# A minibinder on a LytB N-terminal domain

The surface covered by this binder has an exposed helix face on one side and, on the other, loops and short helices rich in aromatic and polar residues. It belongs to the target, a *Paenibacillus* protein containing a sporulation stage II protein D amidase enhancer LytB N-terminal domain. All structures and outcomes here are model-based predictions, untested by experiment.

Target: MSENKAINMAEQKIQSNSTNLNSDAVQPLSATNPTNALTLYITSTGTLKTLGFDAYAKDVLPNEWYASWKPEALKAGAVAIKSYAWYNVTYPRYPATSYGAHLTDKWENYQHYVPGSSHANTNAAVDSVSGIFMKNSNGVVFDTQYRAGTSGQAGTEGSGVLSQHGTQYLATNYSSWNYKAILGYYYNFSNKSNGYIQFTGSGSNPGPYSTNN

Starting binder: SEEERRRRRRARVIDILRQSDQLTISQIYAIFRALKNDYGYSPAELKSIYAEAIGPGNSDVLDEFLASQ

Folding the sequences together gives this model.
């Protein structure tokens, strides 16, 4: 019954978040630099779509972040969204693989992609971080998980999980922090990054972030 | 009974939403959509559930959801 699907999947997500899975597999070819495109299964039409990471992110970001949030929060979201998509291109999994895809358009398994949902504010953020993805300290793509968090709270430094509300909190309360500093707050020295995260692409200013060792 | 099933569903959803910091915003929206569209919960019922789960002062996600409908 469709009711239990959304509620059941949310409950399962909560339980799986408290259990770590070991994923030290041999690296595929795309693990160090993203491909130029991904294959997305559109569940409502049963069709496959091939698109670039920026085009994908433009139709995800406004459904996962509020378009009214600070530009640096939106940029952090865009990079996390693209890096998560890149991770699934590198390590394809069920159910997308059953459709010959890297991702589906559904939050239940991946991210909430809605064709035509793009917004000017979130598009500007995606454009600002075009070509920029996260890598772990070894230069390899990792599972850039994110969660809602709590409004008005930063969330947990080094958790390995980006707080959506936390990006807005940090961008609001630390005006000198750019999106890289925000991402570093959550992902540096986590069990997934094993050190300082790295970025693809050139030239972004390293922002300040807490590095207390 | 239907009333008993609704009460059990409410309790289950409140428990899930108390841990909603472990869901994405879109996943929280999917719960609200299911309650509204599949089970016919009113905005007032959704507000009651969410307030019990996370406190009355933390309704931003629900407010944005309702505004988007």
């Amino acid at each position: 019954m469709s009711e239990n699907k959304a509620i059941n999947m949310a409950e399962q997500k909560i339980q799986s978040n408290s259990t770590n899975l070991n994923s030290d597999a041999v690296q595929p070819l795309s693990a160090t630099n993203p491909t130029n495109a991904l294959t997305l299964y559109i569940t409502s039409t049963g069709t496959l779509k091939t698109l670039g990471f920026d085009a994908y992110a433009k139709d995800v970001l406004p459904n996962e972040w509020y378009a009214s949030w600070k530009p640096e929060a939106l940029k952090a979201g865009a990079v996390a969204i693209k890096s998560y998509a890149w991770y699934n291109v590198t390590y394809p999994r069920y159910p997308a693989t059953s459709y010959g895809a890297h991702l589906t358009d559904k939050w239940e398994n991946y991210q909430h992609y809605v064709p035509g949902s793009s917004h000017a504010n979130t598009n500007a953020a995606v454009d600002s971080v075009s070509g920029i993805f996260m890598k772990n300290s070894n230069g390899v793509v990792f599972d850039t998980q994110y969660r809602a968090g709590t409004s008005g709270q930063a969330g947990t430094e080094g958790s390995g999980v980006l707080s959506q509300h936390g990006t807005q909190y940090l961008a609001t309360n630390y005006s000198s922090w750019n999106y890289k500093a925000i991402l570093g707050y959550y992902y540096n020295f986590s069990n997934k990054s094993n050190g300082y995260i790295q970025f693809t692409g050139s030239g972004s200013n390293p922002g300040p972030y807490s590095t207390n060792n | 009974s239907e009333e008993e099933r609704r009460r059990r569903r409410r309790a289950r959803v409140i428990d899930i939403l108390r841990q909603s910091d472990q869901l994405t915003i879109s996943q929280i929206y999917a719960i609200f959509r299911a309650l509204k569209n599949d089970y016919g919960y009113s905005p007032a019922e959704l507000k009651s559930i969410y307030a019990e789960a996370i406190g009355p002062g933390n309704s931003d996600v629900l407010d944005e959801f309702l505004a988007s409908q």

The binder has 69 residues. Its first helix lies along target Ile7, Glu11 and Ile14, then leads through a short loop into the second helix, which meets target Tyr66 and Trp107. The fourth helix also reaches the target. Each round changes the running best, initially the starting binder, and is compared with it.

## Round 1: Positions 9, 23 and 26

Changing binder Arg9 to Ile, Leu23 to Lys and Ser26 to Thr is predicted to make it bind the target worse. The variant has no reliable pose and is set aside.

Arg9 has no lasting contact to lose. Leu23, in the loop, rests against target Ala10, Lys13 and Ile14, while Ser26 hydrogen-bonds to target Glu64 and touches His112. A charged lysine may suit that largely nonpolar patch poorly, but the changes cannot be separated.

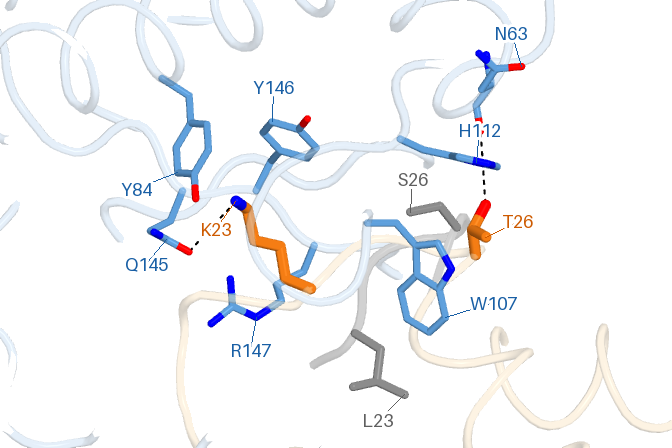
Binder Leu23 to Lys and Ser26 to Thr near target Trp107, His112 and Tyr146, with old side chains gray, new ones orange and target residues blue. Dashes in these pictures mark polar contacts in a single prediction; the description keeps to bonds found in a majority of the models.

## Round 2: Positions 25 and 39

After binder Ile25 to Leu and Tyr39 to Phe, the modelled interface is plausibly less stable. The pose is uncertain, and the running best stands.

Ile25, at the start of the second helix, nestles among target Tyr66, Trp69, Ala148, Gln164 and His165. Tyr39 only grazes the target's N-terminal end. Leucine branches differently from isoleucine, so the pocket may be selective for shape, though the lost tyrosine hydroxyl could also matter.

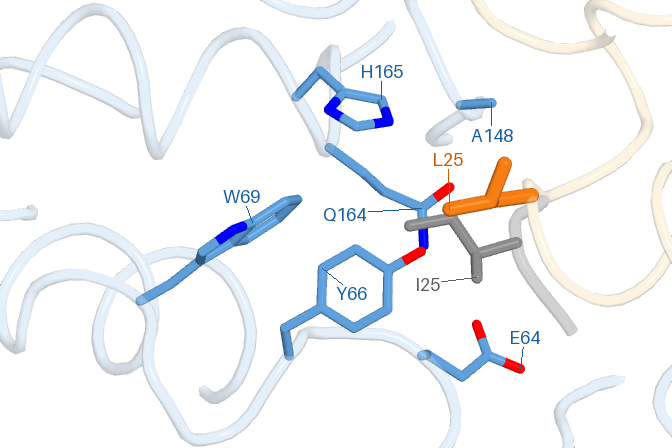
Binder Ile25 to Leu among target Tyr66, Trp69, Ala148, Gln164 and His165.

## Round 3: Position 29

With binder Tyr29 to His, predicted engagement with the target intensifies greatly. This variant becomes the running best.

Tyr29, in the second helix, simply leans on target Tyr66. Histidine keeps that contact and adds a hydrogen bond to it, probably because its smaller ring puts a nitrogen within reach. Elsewhere, binder Asp21 gains a main-chain hydrogen bond with target Gly149, which may share in the benefit.

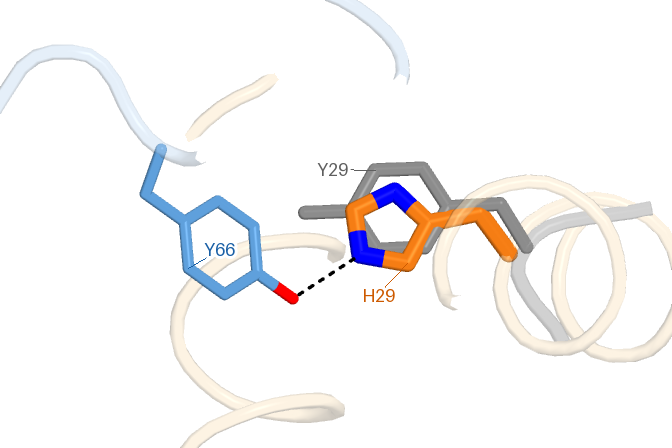
Binder Tyr29 to His beside target Tyr66.

## Round 4: Positions 23 and 25

With binder Leu23 to Val and Ile25 to Gln, the computed grip on the target is far looser than before. No dependable pose emerges, and both changes are dropped.

Valine has less reach toward target Ala10 and Ile14 than leucine, and glutamine brings a polar amide to the pocket lined by target Tyr66 and Trp69. Either could weaken the nonpolar core of the interface.

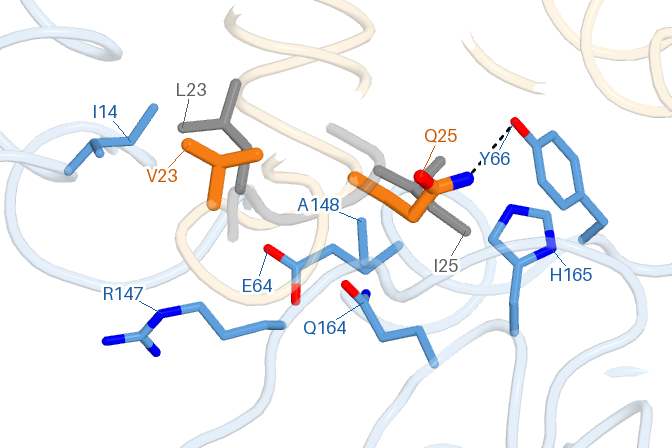
Binder Leu23 to Val and Ile25 to Gln near target Ile14, Tyr66, Ala148 and Gln164.

## Round 5: Position 22

What is modelled here is binder Gln22 to Asn, and it appears to impair binding. Gln22 stays.

At the end of the first helix, Gln22 touches target Ile14, and its backbone hydrogen-bonds to target Asn17 and Arg147. Asparagine keeps only the Ile14 contact. Binder Asp21 also parts from target Gly149, and Leu23 from target Lys13, suggesting that the shorter side chain shifts the whole turn. New contacts from binder Ile16 and Tyr39 do not compensate.

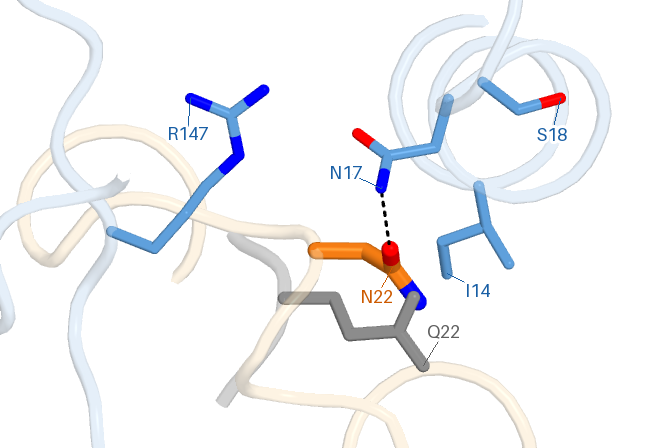
Binder Gln22 to Asn near target Ile14, Asn17 and Arg147.

## Round 6: Positions 19, 35 and 61

Changing binder Gln19 to Asp, Leu35 to Trp and Val61 to Tyr is predicted to make it bind far worse. None is kept.

Asp19 loses the contact that glutamine makes with target Ile14. The larger rings gain contacts: Trp35 with target Ile7, and Tyr61 with target Tyr66, Trp69 and His165. Yet binder Asp21 and Leu23 lose the same contacts as in round 5. The added bulk may displace the binder, or the charge beside Ile14 may be unfavorable.

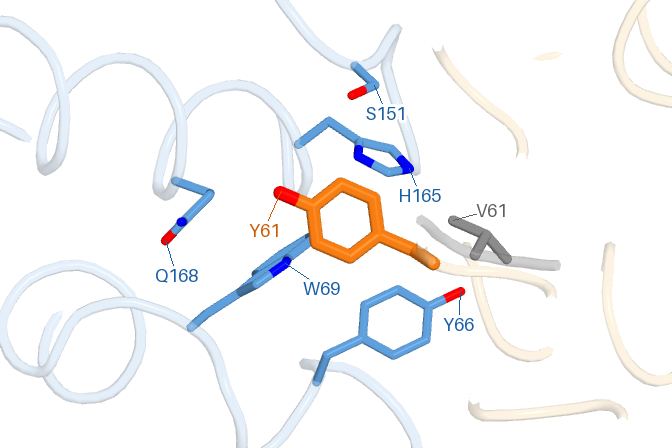
Binder Val61 to Tyr near target Tyr66, Trp69 and His165, with the old binder laid onto the new pose.

## Round 7: Positions 60 and 64

After binder Asp60 to Glu and Glu64 to His, the modelled interface is plausibly more stable. Both changes enter the running best.

Both sit in the fourth helix. Asp60 hydrogen-bonds to target Ser151, whereas glutamate, a carbon longer, bonds to target Trp69 as well. His64 lies against target Tyr66 as the glutamate did, now offering a ring. The added bond is an attractive explanation, but neither change is tried alone.

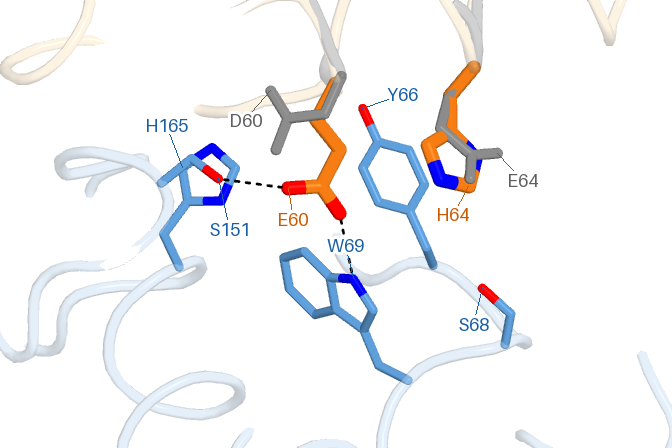
Binder Asp60 to Glu and Glu64 to His near target Tyr66, Trp69 and Ser151.

## Round 8: Positions 5, 19 and 61

With binder Arg5 to Glu, Gln19 to Asn and Val61 to Asp, predicted engagement likely intensifies. All three are carried forward.

Glu5 gives up a contact with target Met1, and Asn19 preserves the one with target Ile14. Where Val61 only brushes target Tyr66 and His165, aspartate hydrogen-bonds to both, and binder Glu60 now also touches His165. A compact acceptor seems well matched to these polar ring edges, although the credit belongs to the set.

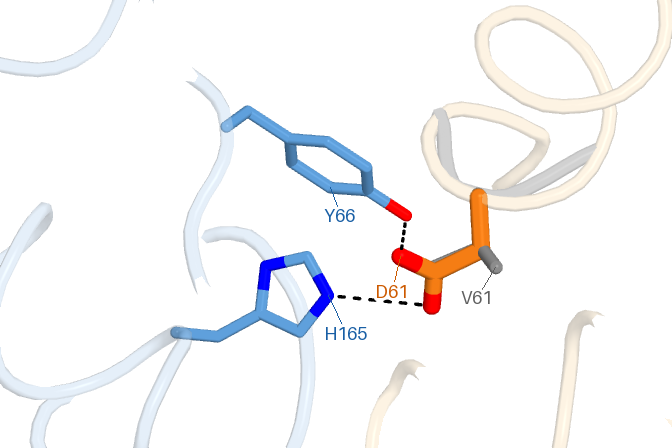
Binder Val61 to Asp beside target Tyr66 and His165.

## Round 9: Position 21

With binder Asp21 to Glu, the computed grip is no tighter or looser than before. Asp21 is retained.

Both residues touch target Gly149 and hydrogen-bond to it backbone to backbone, an interaction that needs no particular side-chain length.

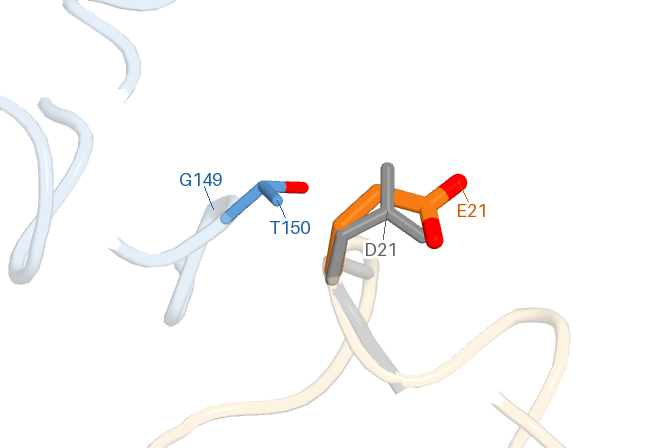
Binder Asp21 to Glu near target Gly149 and Thr150.

## Round 10: Positions 21 and 25

The model here carries binder Asp21 to Met and Ile25 to Thr, which appear to impair binding severely. The running best is unchanged.

Met21 keeps the contacts with target Gly149. Thr25 adds hydrogen bonds to target Gln164 and the backbone of target Glu64, but no longer reaches Trp69 or His165. This points to an underfilled pocket that polar bonds cannot make up for, without clearing methionine of a part.

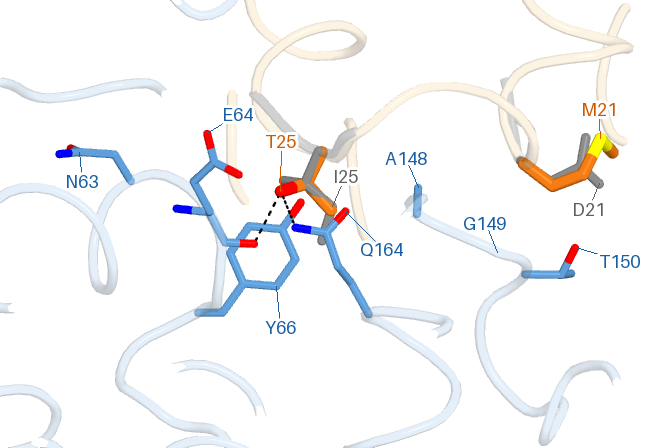
Binder Ile25 to Thr and Asp21 to Met near target Glu64, Tyr66, Gly149 and Gln164.

## Round 11: Positions 7 and 21

Changing binder Arg7 to Glu and Asp21 to Glu makes it bind about the same in the prediction. Neither is adopted.

Position 7, in the first helix, has no persistent target contact with either charge, and Glu21 again holds target Gly149 through its backbone.

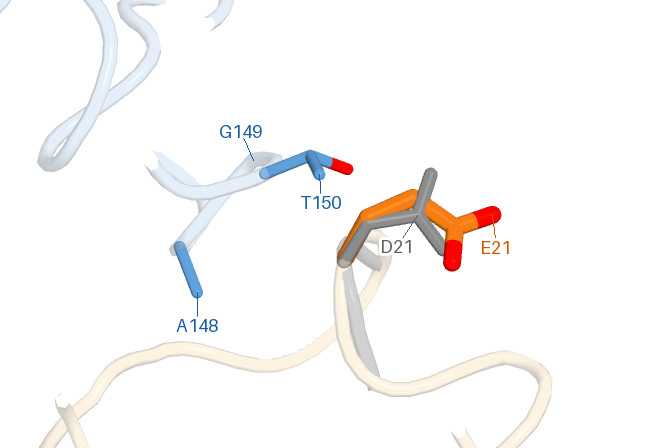
Binder Asp21 to Glu near target Ala148, Gly149 and Thr150.

## Round 12: Positions 21 and 50

After binder Asp21 to Glu and Tyr50 to Gln, the modelled interface is plausibly as stable as before. The running best stands.

The bond with target Gly149 persists, and position 50, in the third helix, makes no regular contact with the target as either residue.

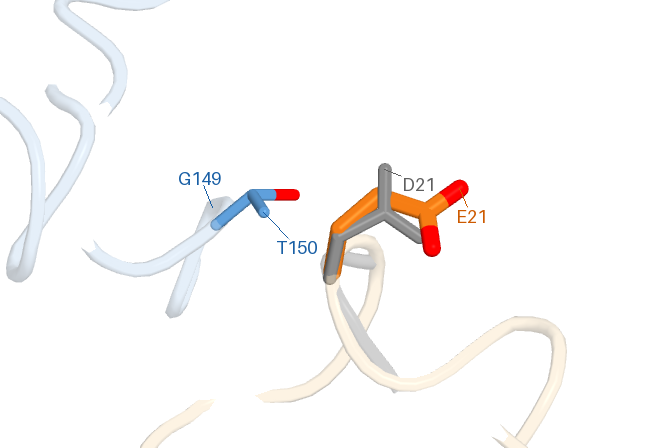
Binder Asp21 to Glu beside target Gly149 and Thr150.

## Round 13: Positions 38 and 61

With binder Asp38 to Ile and Asp61 to Ser, predicted engagement likely fades. Both aspartates stay.

Ile38 skims target Asn4, where aspartate has no settled contact, and Ser61 still hydrogen-bonds to target Tyr66 and His165. The contacts therefore do not explain the decline. A neutral hydroxyl may bond more weakly than a carboxylate, or an exposed isoleucine may be costly.

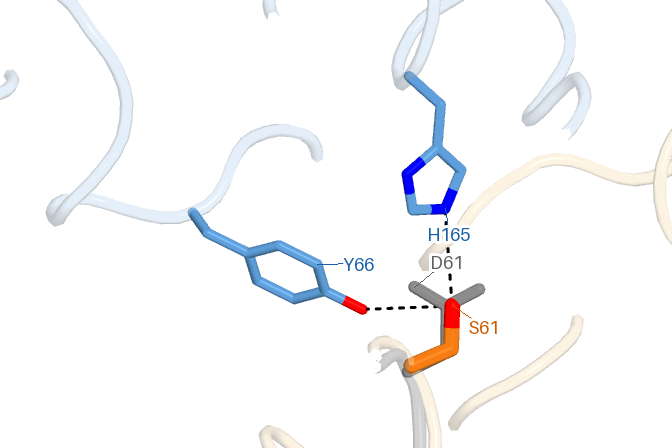
Binder Asp61 to Ser beside target Tyr66 and His165.

## Round 14: Position 7

With binder Arg7 to Glu alone, the expected grip is essentially no tighter or looser. Arg7 remains.

As in round 11, neither side chain engages the target, which probably explains why reversing the charge matters so little.

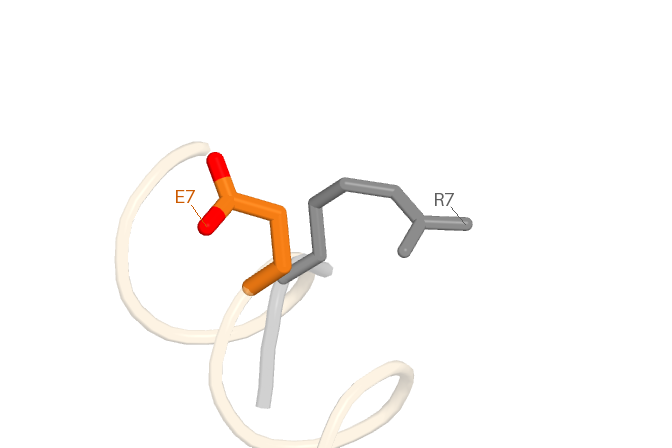
Binder Arg7 to Glu, with no target residue close enough to be drawn.

## Round 15: Position 31

Binder Ile31 to Val is modelled next, and it appears to leave binding largely unaffected. It is not kept.

In the second helix, Ile31 touches target Ala10, whereas valine touches target Ile7. Binder Ala34 also meets Ile7 and Gln27 bonds to the backbone of target Trp107, while His29 stops leaning on target Tyr66. These gains and losses may cancel.

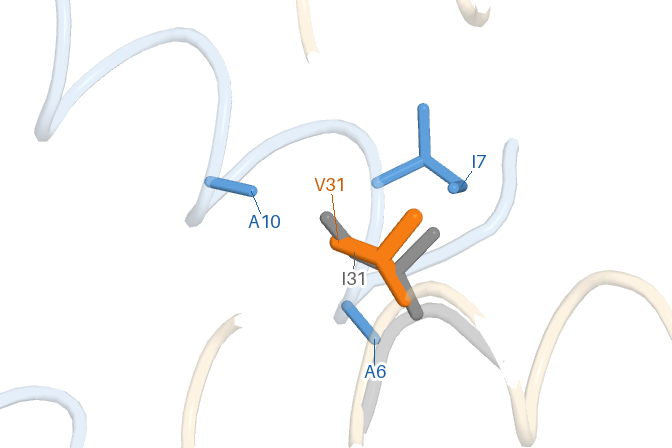
Binder Ile31 to Val near target Ala6, Ile7 and Ala10.

## Round 16: Positions 14 and 59

Changing binder Ile14 to Val and Ser59 to Thr is predicted to make it bind much as before. The running best is retained.

These are conservative changes in the first and fourth helices, and neither position makes a sustained target contact before or after.

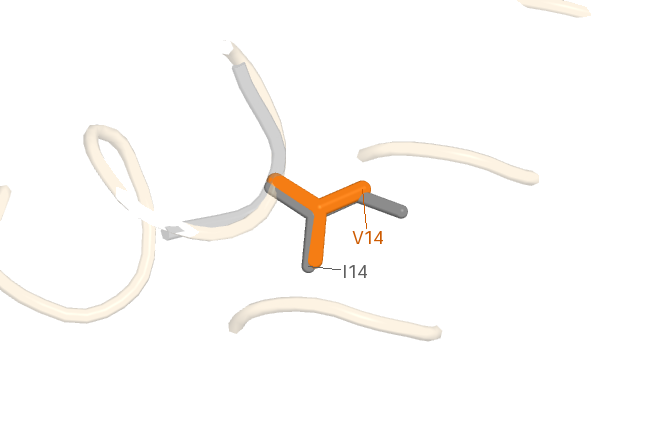
Binder Ile14 to Val, with no target residue near enough to be drawn.

## The resulting design

The best design comes from round 8 and carries Arg5 to Glu, Gln19 to Asn, Tyr29 to His, Asp60 to Glu, Val61 to Asp and Glu64 to His. It is predicted to bind far better than the start, with a confidently modelled interface.

Final binder: SEEEERRRRRARVIDILRNSDQLTISQIHAIFRALKNDYGYSPAELKSIYAEAIGPGNSEDLDHFLASQ

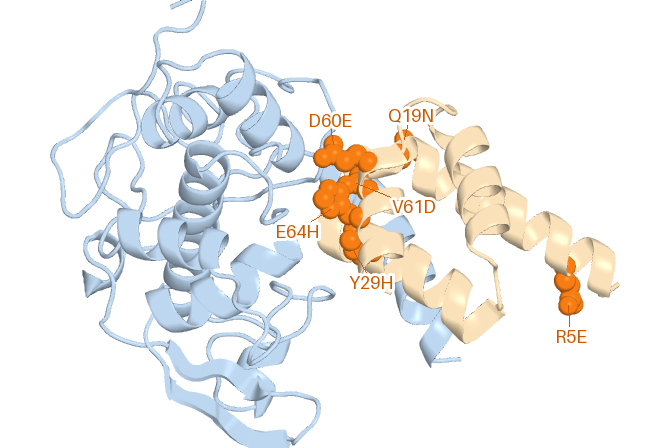
The final complex, with the target pale blue, the binder pale orange and side chains that differ from the start shown as orange spheres.

## What the target wants

The predictions favor a nonpolar core of binder Leu23, against target Ala10 and Ile14, and Ile25, in the pocket by target Tyr66 and Trp69. Every variant that replaces either fares worse, though always alongside other changes. The adjoining turn does best with Gln22 and with its backbone bonds to target Asn17, Arg147, Ala148 and Gly149 intact. Position 21 accepts Asp or Glu.

Around target Tyr66, Trp69 and His165, the predictions favor hydrogen-bonding side chains of suitable reach. His29 is the best-supported choice, while Glu60, Asp61 and His64 are favored as parts of combinations. Binder Arg12, paired with target Glu11, and Ser26, bonded to target Glu64, persist from the start. Positions 7, 14, 50 and 59 tolerate the changes tried, as does 31 with valine.

The predictions argue against shortening Gln22, putting polar residues at 23 or 25, and combining bulky rings at 35 and 61 with an acid at 19. New contacts appear to be worth little when they come at the expense of the core and its turn.